Reading the interface between a minibinder and Rex

The target was Rex, a redox-sensing transcriptional repressor from Synergistaceae. The site on it joined two helical stretches with neighbouring loops, offering a hydrophobic patch bordered by acidic side chains and exposed backbone.

Target sequence: MDDAKPLSISRQSLQRMPIYLENLKKLRAAGKSHVSAAFLAGELGLHPVQVRKDLAAVSSVDGNPRIGFALAGLIEDMEDFLGCNNANEAVVVGVGNLGRALLSYKNFAGYGLSIIAGFDSDPAVAGTTVHGKEIFSASRITELCGRFGVHIGIITTPASSAQEVCDAMLLGGIKAIWNFAPLHLNIPDDIIITNENLAASFAALSGRLRQQRDAPKL

Starting minibinder, 89 residues long: MSPAARRRIRRLRRVVRRAKRRLREIYRALKRVRGPLSPEEQAALDELRDLFIETTKIYRENLEGLGREAYNSFYHTWAAGFQRLVRAR

All structures and binding effects described here were computed rather than measured.

The binder met the site with its second and third helices. Helix 2 lay against target T142, D167 and L171, while helix 3 ran from the target loop around D189, past L170 and L171, to G146 and R147. Each round made one or more replacements in the best design so far and was compared with it. Throughout, positions up to 89 refer to the binder and higher numbers to the target.

Round 1. The predicted binding verdict on N to L at position 72 was that it worsened. On helix 3, N72 had rested against target D189 and hydrogen-bonded to both its side chain and its backbone. Leucine is similar in size but has no polar group, so it probably left those partners unsatisfied. The variant could not be placed reliably on the target, and the starting design was kept.

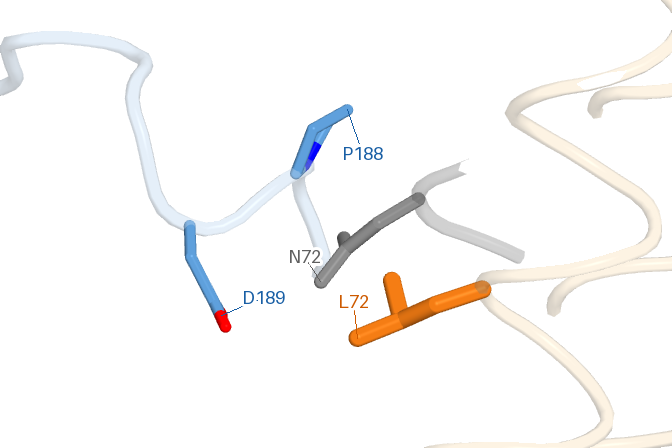
N to L at position 72, overlaid on the earlier design's pose, with the old side chain in gray, the new one in orange and target P188 and D189 in blue. Dashes in these pictures mark polar contacts in a single prediction; some don't hold up in repeat predictions, and the text doesn't count them.

Round 2. Here N to W at position 72 lowered predicted binding sharply. No dependable pose emerged, but tryptophan's large ring seemed unlikely to reproduce the hydrogen bonds that the compact amide had made with target D189. Its bulk may also have crowded the loop, which would explain why it fared worse than leucine. N72 stayed.

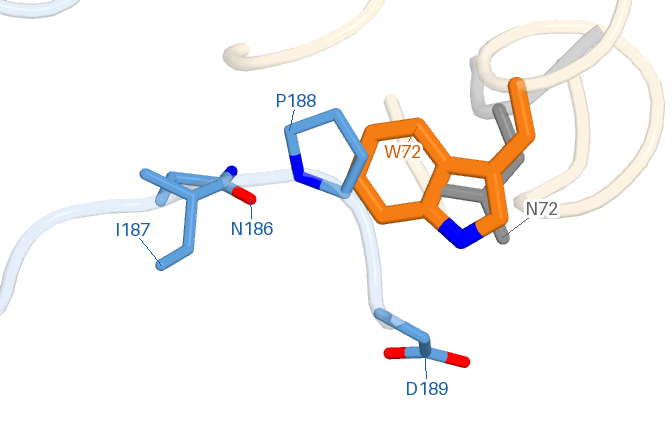
N to W at position 72, beside target N186, I187, P188 and D189.

Round 3. With Y to H at position 75, modelled binding weakened greatly. Y75, on helix 3, had lain against target L170, P188 and I191 and formed hydrogen bonds to K175 and the backbone of L170. Histidine is shorter and more polar, and in this design it may have covered too little of the patch. Its own contacts remained uncertain, and the replacement was dropped.

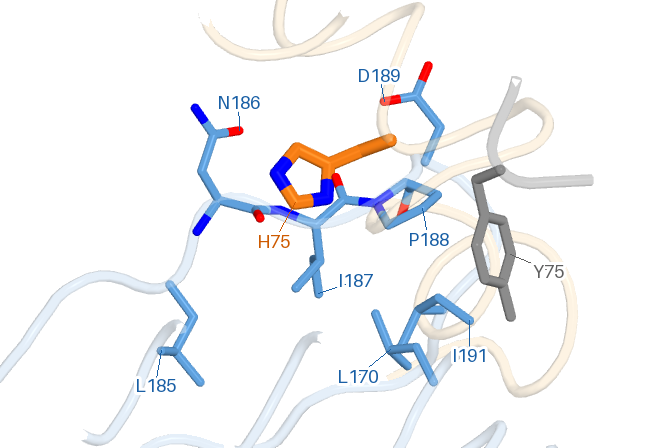
Y to H at position 75, overlaid on the earlier pose, near target L170, P188 and I191.

Round 4. Carrying I to L at position 53, the binder was expected to attach more firmly. I53, on helix 2, had made no consistent contact, whereas L53 packed against target D167 and L171. Binder Q83 also gained a hydrogen bond to the backbone of target L170. Leucine has the same atoms as isoleucine but branches farther from the backbone, which probably brought its methyl groups within reach of the target helix. This became the best design so far.

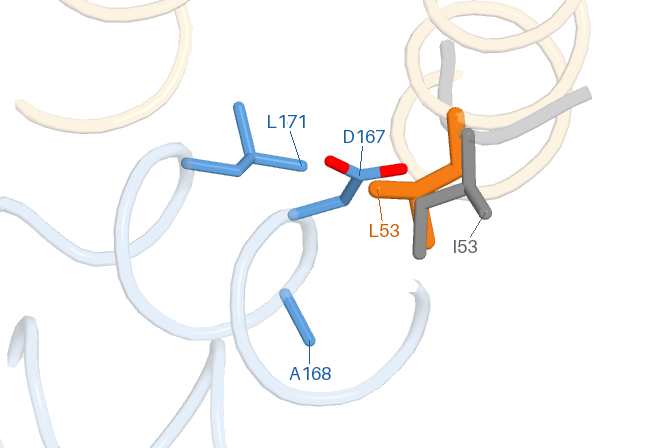
I to L at position 53, with target D167, A168 and L171.

Round 5. As a variant of that design, Y to F at position 75 was predicted to be a much weaker binder. Phenylalanine keeps the ring but lacks the hydroxyl with which tyrosine had bonded to the backbone of target L170. Although the variant had no trustworthy pose, the result suggested that a purely hydrophobic ring was insufficient here. Y75 was retained.

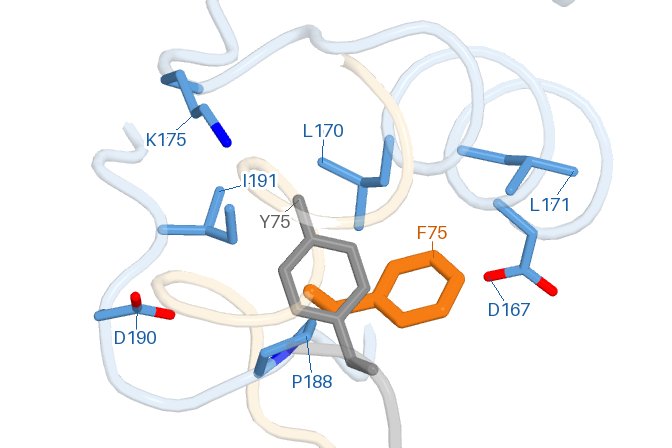
Y to F at position 75, overlaid on the earlier pose, near target L170, K175, P188 and I191.

Round 6. The variant with F to V at position 52 and L to I at position 53 was expected to bind far less tightly. Both helix 2 residues had touched target L171, and L53 had also reached D167. Restoring isoleucine presumably undid the gain of round 4, and both new side chains branch close to the backbone, a shape less suited to helices. Valine's share of the loss could not be separated, and the pose was unresolved. Neither replacement was kept.

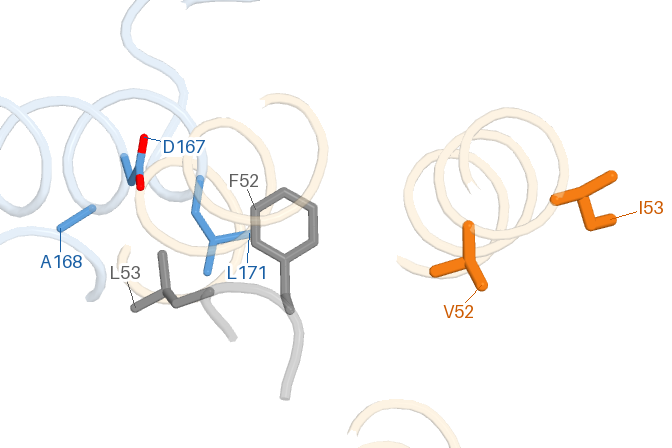
F to V at position 52 and L to I at position 53, overlaid on the earlier pose, with target D167, A168 and L171.

Round 7. For R to L at position 60 with L to V at position 63, the computed verdict was much worse binding. R60, on helix 2, had formed a salt bridge with target D167 and lain along Q163 and N186, while L63, in the following loop, had only grazed N186. Losing the charge pair was the likelier cause, but the replacements came together and gave no reliable complex to inspect. Both were discarded.

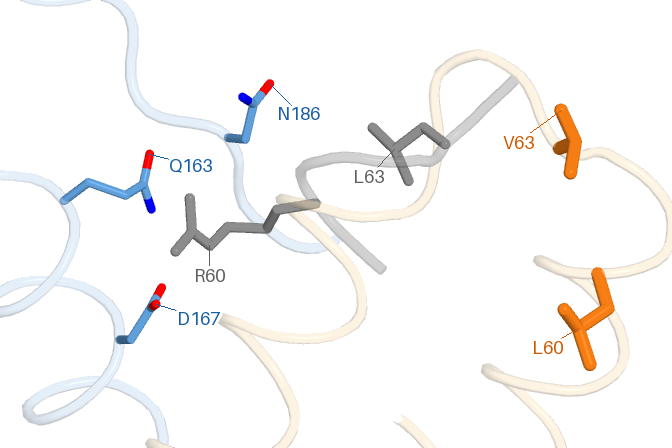
R to L at position 60 and L to V at position 63, overlaid on the earlier pose, with target Q163, D167 and N186.

Round 8. Here Q to I at position 83 kept predicted binding about steady. Q83, on helix 3, had hydrogen-bonded to the backbone of target L170 and L171 and covered G172 and G173. Isoleucine lost the bonds but still covered the glycines, and binder R87 gained a hydrogen bond to the backbone of target G146. Glycines leave the backbone open to close packing, which may have mattered more than the lost bonds, or the new bond may have compensated. Without a gain, Q83 stayed.

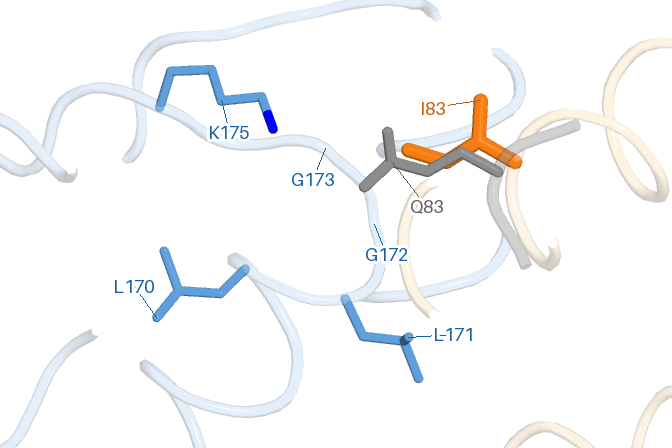
Q to I at position 83, with target L170, L171, G172 and G173.

Round 9. With F to L at position 82, predicted binding fell steeply. F82, on helix 3, had spanned target T142 and L171. Leucine is also hydrophobic, but it is shorter and lacks a broad, flat face, so it probably filled that space poorly. The modelling did not settle on a pose, and F82 was retained.

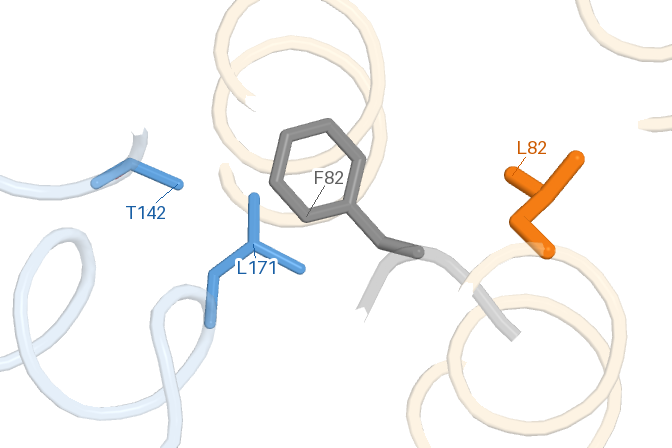
F to L at position 82, overlaid on the earlier pose, with target T142 and L171.

Round 10. Carrying R to K at position 60 and Q to V at position 83, the binder was predicted to attach much less firmly. Lysine kept the positive charge but lacked the reach and forked end with which arginine had met target Q163, D167 and N186. Valine may have been too short to cover target G172 and G173. With the placement uncertain, either or both could have been responsible, and neither went forward.

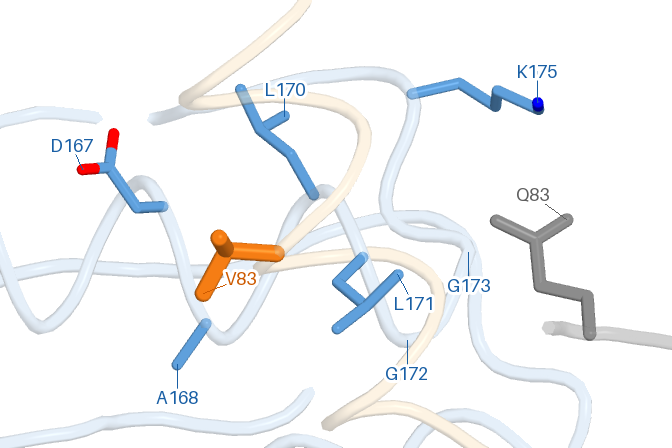
Q to V at position 83, overlaid on the earlier pose, near target L170, L171, G172 and G173.

Round 11. As a variant of the best design so far, F to Y at position 82 was computed to be a much stronger binder. Y82 lay against target T142 and L171 just as F82 had, and binder Q83 lost its hydrogen bond to the backbone of target L170, so the contacts did not explain the gain. Perhaps the hydroxyl suited the polar edge of the patch near target E143 while the ring preserved the packing. Y82 was carried forward alongside L53.

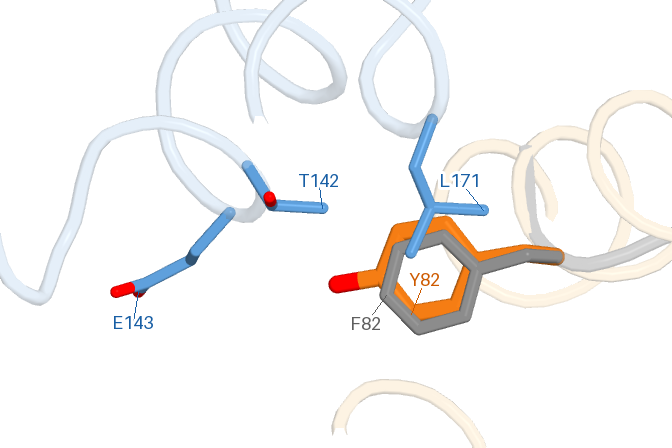
F to Y at position 82, with target T142, E143 and L171.

Round 12. The variant with Y to H at position 75 and Q to N at position 83 was expected to bind less tightly. H75 still touched target L170 and P188 but lost tyrosine's contact with I191 and its hydrogen bonds to L170 and K175. N83 kept a hydrogen bond to the backbone of target L171 but no longer covered G172 and G173. Both shorter side chains gave up contacts, so either might have contributed. The pair was set aside.

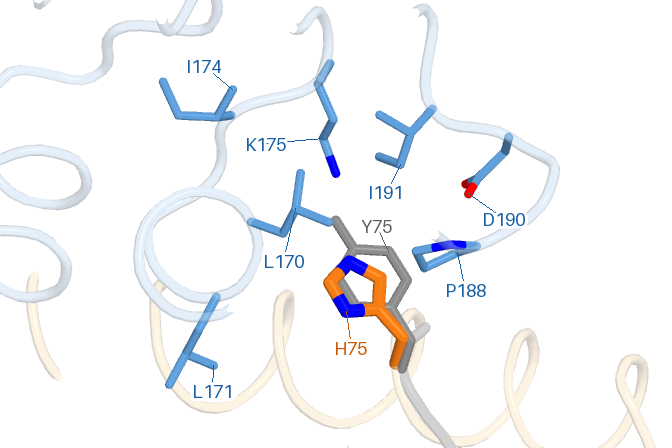
Y to H at position 75, near target L170, K175, P188 and I191.

Round 13. For W to L at position 78 with Q to N at position 83, the predicted verdict was worse binding. W78, on helix 3, had only brushed target L171, and leucine made no lasting contact. N83 bonded to the backbone of target L171 and touched G172 but missed G173. Elsewhere, binder A79 lost its packing against L171, and R87 gained a hydrogen bond to the backbone of target G146. Asparagine was common to this loss and the previous one, which made it a suspect. Neither replacement was kept.

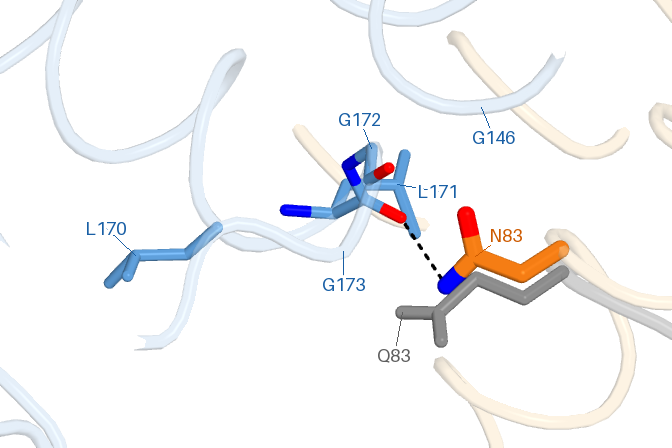
Q to N at position 83, near target G146, L171, G172 and G173.

Round 14. Here Y to H at position 75 with W to L at position 78 left modelled binding about the same. H75 again kept only its packing against target L170 and P188, L78 stayed off the target, and binder A79 lost contact with L171. Since these two replacements were tolerated together, N83 became the likelier cause of the preceding losses. The contrast with round 3 suggested that the design, now holding L53 and Y82, depended less on Y75. The best design so far was unchanged.

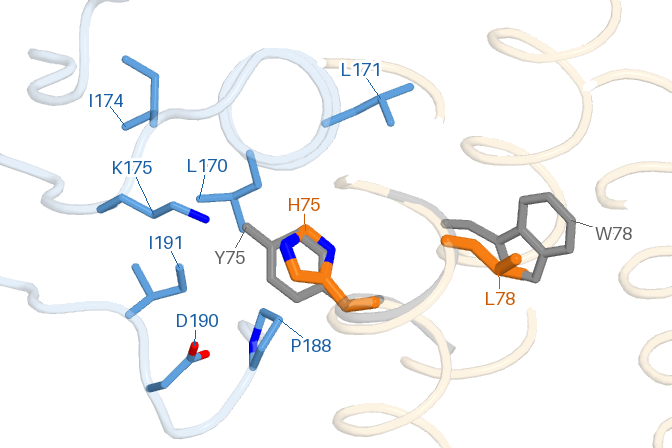
Y to H at position 75 and W to L at position 78, near target L170, L171, P188 and I191.

Round 15. With F to G at position 52 and Y to H at position 75, predicted binding improved. Glycine scarcely reached target L171, where F52 had packed, and H75 rested against L170 and P188 without tyrosine's hydrogen bonds. Binder Y82 gained contact with target E143, while R49, Y82 and Q83 all lost their contacts with L171. These changes, mostly losses, did not readily explain the gain. Removing the bulky ring may have let the helices settle differently, but G52 was never tried alone. Both replacements were carried forward.

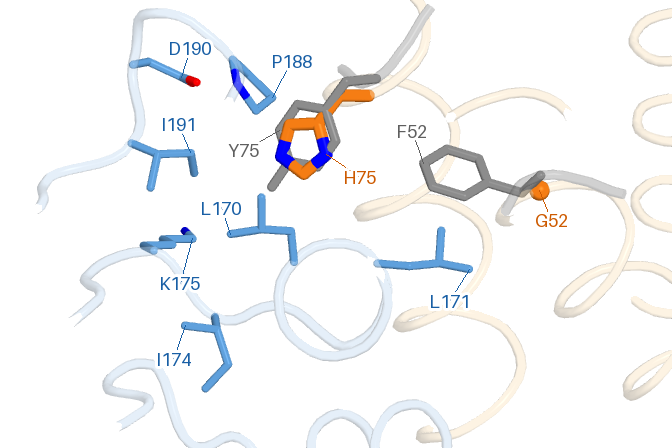
F to G at position 52 and Y to H at position 75, near target L170, L171, P188 and I191.

Round 16. Carrying A to M at position 79 and R to S at position 87, the binder was expected to attach far less firmly. On helix 3, A79 had sat against target L171, and methionine extended that contact to G173. R87 had lightly touched target G146, F148 and G149, whereas serine made no regular contact. Binder Q83 gained hydrogen bonds to the backbone of L171 and G172, so the contacts gave little sign of so large a loss. Methionine may have crowded a tight space, or losing a positive charge may have reduced attraction to an acidic site. Both were rejected.

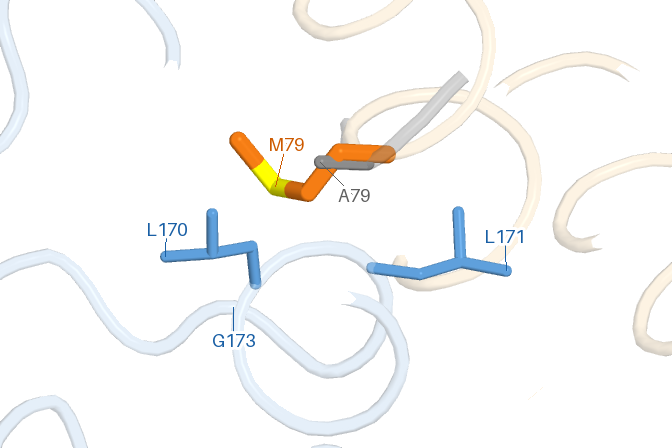
A to M at position 79, with target L170, L171 and G173.

Round 17. As a variant of the best design so far, R to Y at position 60 was predicted to be a weaker binder. Tyrosine still lay along target Q163 and N186 but exchanged the salt bridge with D167 for a hydrogen bond. The binder also shifted. Its R49, W78 and Y82 moved onto target L171, while R49 left T142, L53 left L171 and T56 left D167. Arginine's charge and shape together had probably held helix 2 in register, a reading consistent with rounds 7 and 10. R60 stayed.

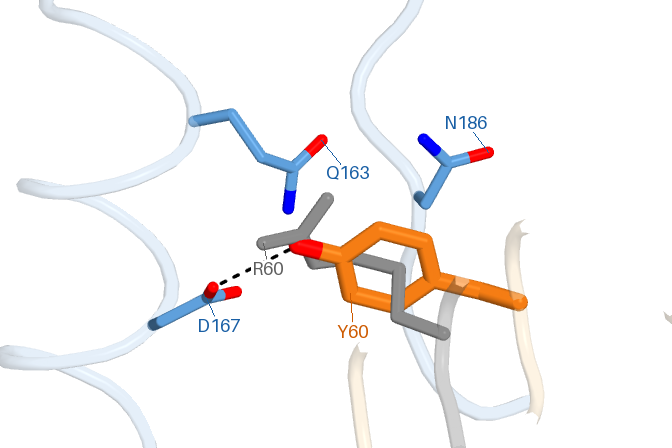
R to Y at position 60, with target Q163, D167 and N186.

Round 18. The variant with H to V at position 75 and V to D at position 86 was expected to bind much less tightly. V75 touched target P188 but no longer reached L170. Near the end of helix 3, D86 traded valine's packing against target G146 and R147 for a hydrogen bond to the R147 backbone, and binder R89 came close to the similarly charged R147. Lost packing at either position, the cost of drawing aspartate out of water and charge repulsion could all have contributed. Neither replacement was kept.

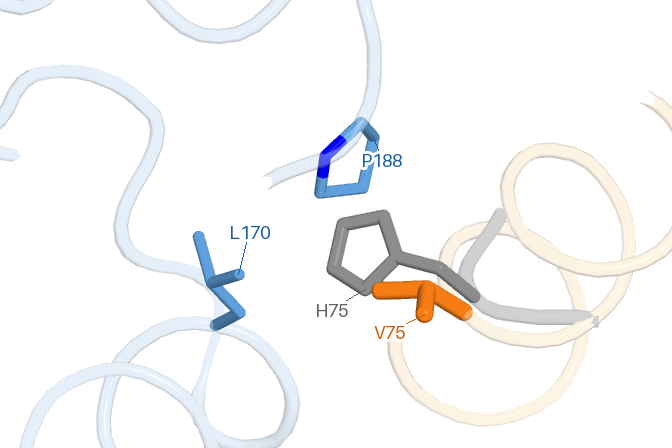
H to V at position 75, with the earlier binder overlaid on the new pose, beside target L170 and P188.

The best design overall came from round 15 and was predicted to bind far better than the start, with a confidently modelled interface. It carried F to G at position 52, I to L at position 53, Y to H at position 75 and F to Y at position 82.

Final sequence: MSPAARRRIRRLRRVVRRAKRRLREIYRALKRVRGPLSPEEQAALDELRDLGLETTKIYRENLEGLGREAYNSFHHTWAAGYQRLVRAR

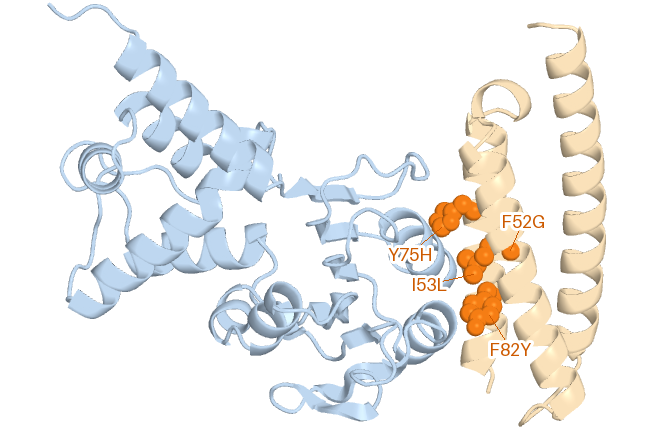
The whole final complex, with the target in pale blue, the binder in pale orange and the side chains that differ from the start as orange spheres.

Against this site, the predictions favored well-fitted packing in the middle and specific polar partners around it. They preferred leucine to isoleucine at binder position 53, against target D167, A168 and L171. At position 82, beside target T142 and E143, they favored an aromatic ring, and tyrosine most of all. The preferred polar anchors were arginine at 60, paired with target D167, and asparagine at 72, bonded to D189. Binder R68 and Y71 also held the loop containing D189, although neither was varied.

Position 75 appeared to suit a ring with a polar group, lying against target L170 and P188, with histidine tolerated only in designs that already held L53 and Y82. Position 83 accepted glutamine or isoleucine, both of which covered target G172 and G173, and position 52 needed no large side chain in the final setting. Evidence from paired replacements, which is less direct, favored keeping a small alanine at 79, a hydrophobic valine at 86 and arginine at 87. The predictions argued against hydrophobic or bulky residues at 72, phenylalanine at 75, leucine at 82, giving up arginine at 60 and, more tentatively, asparagine at 83.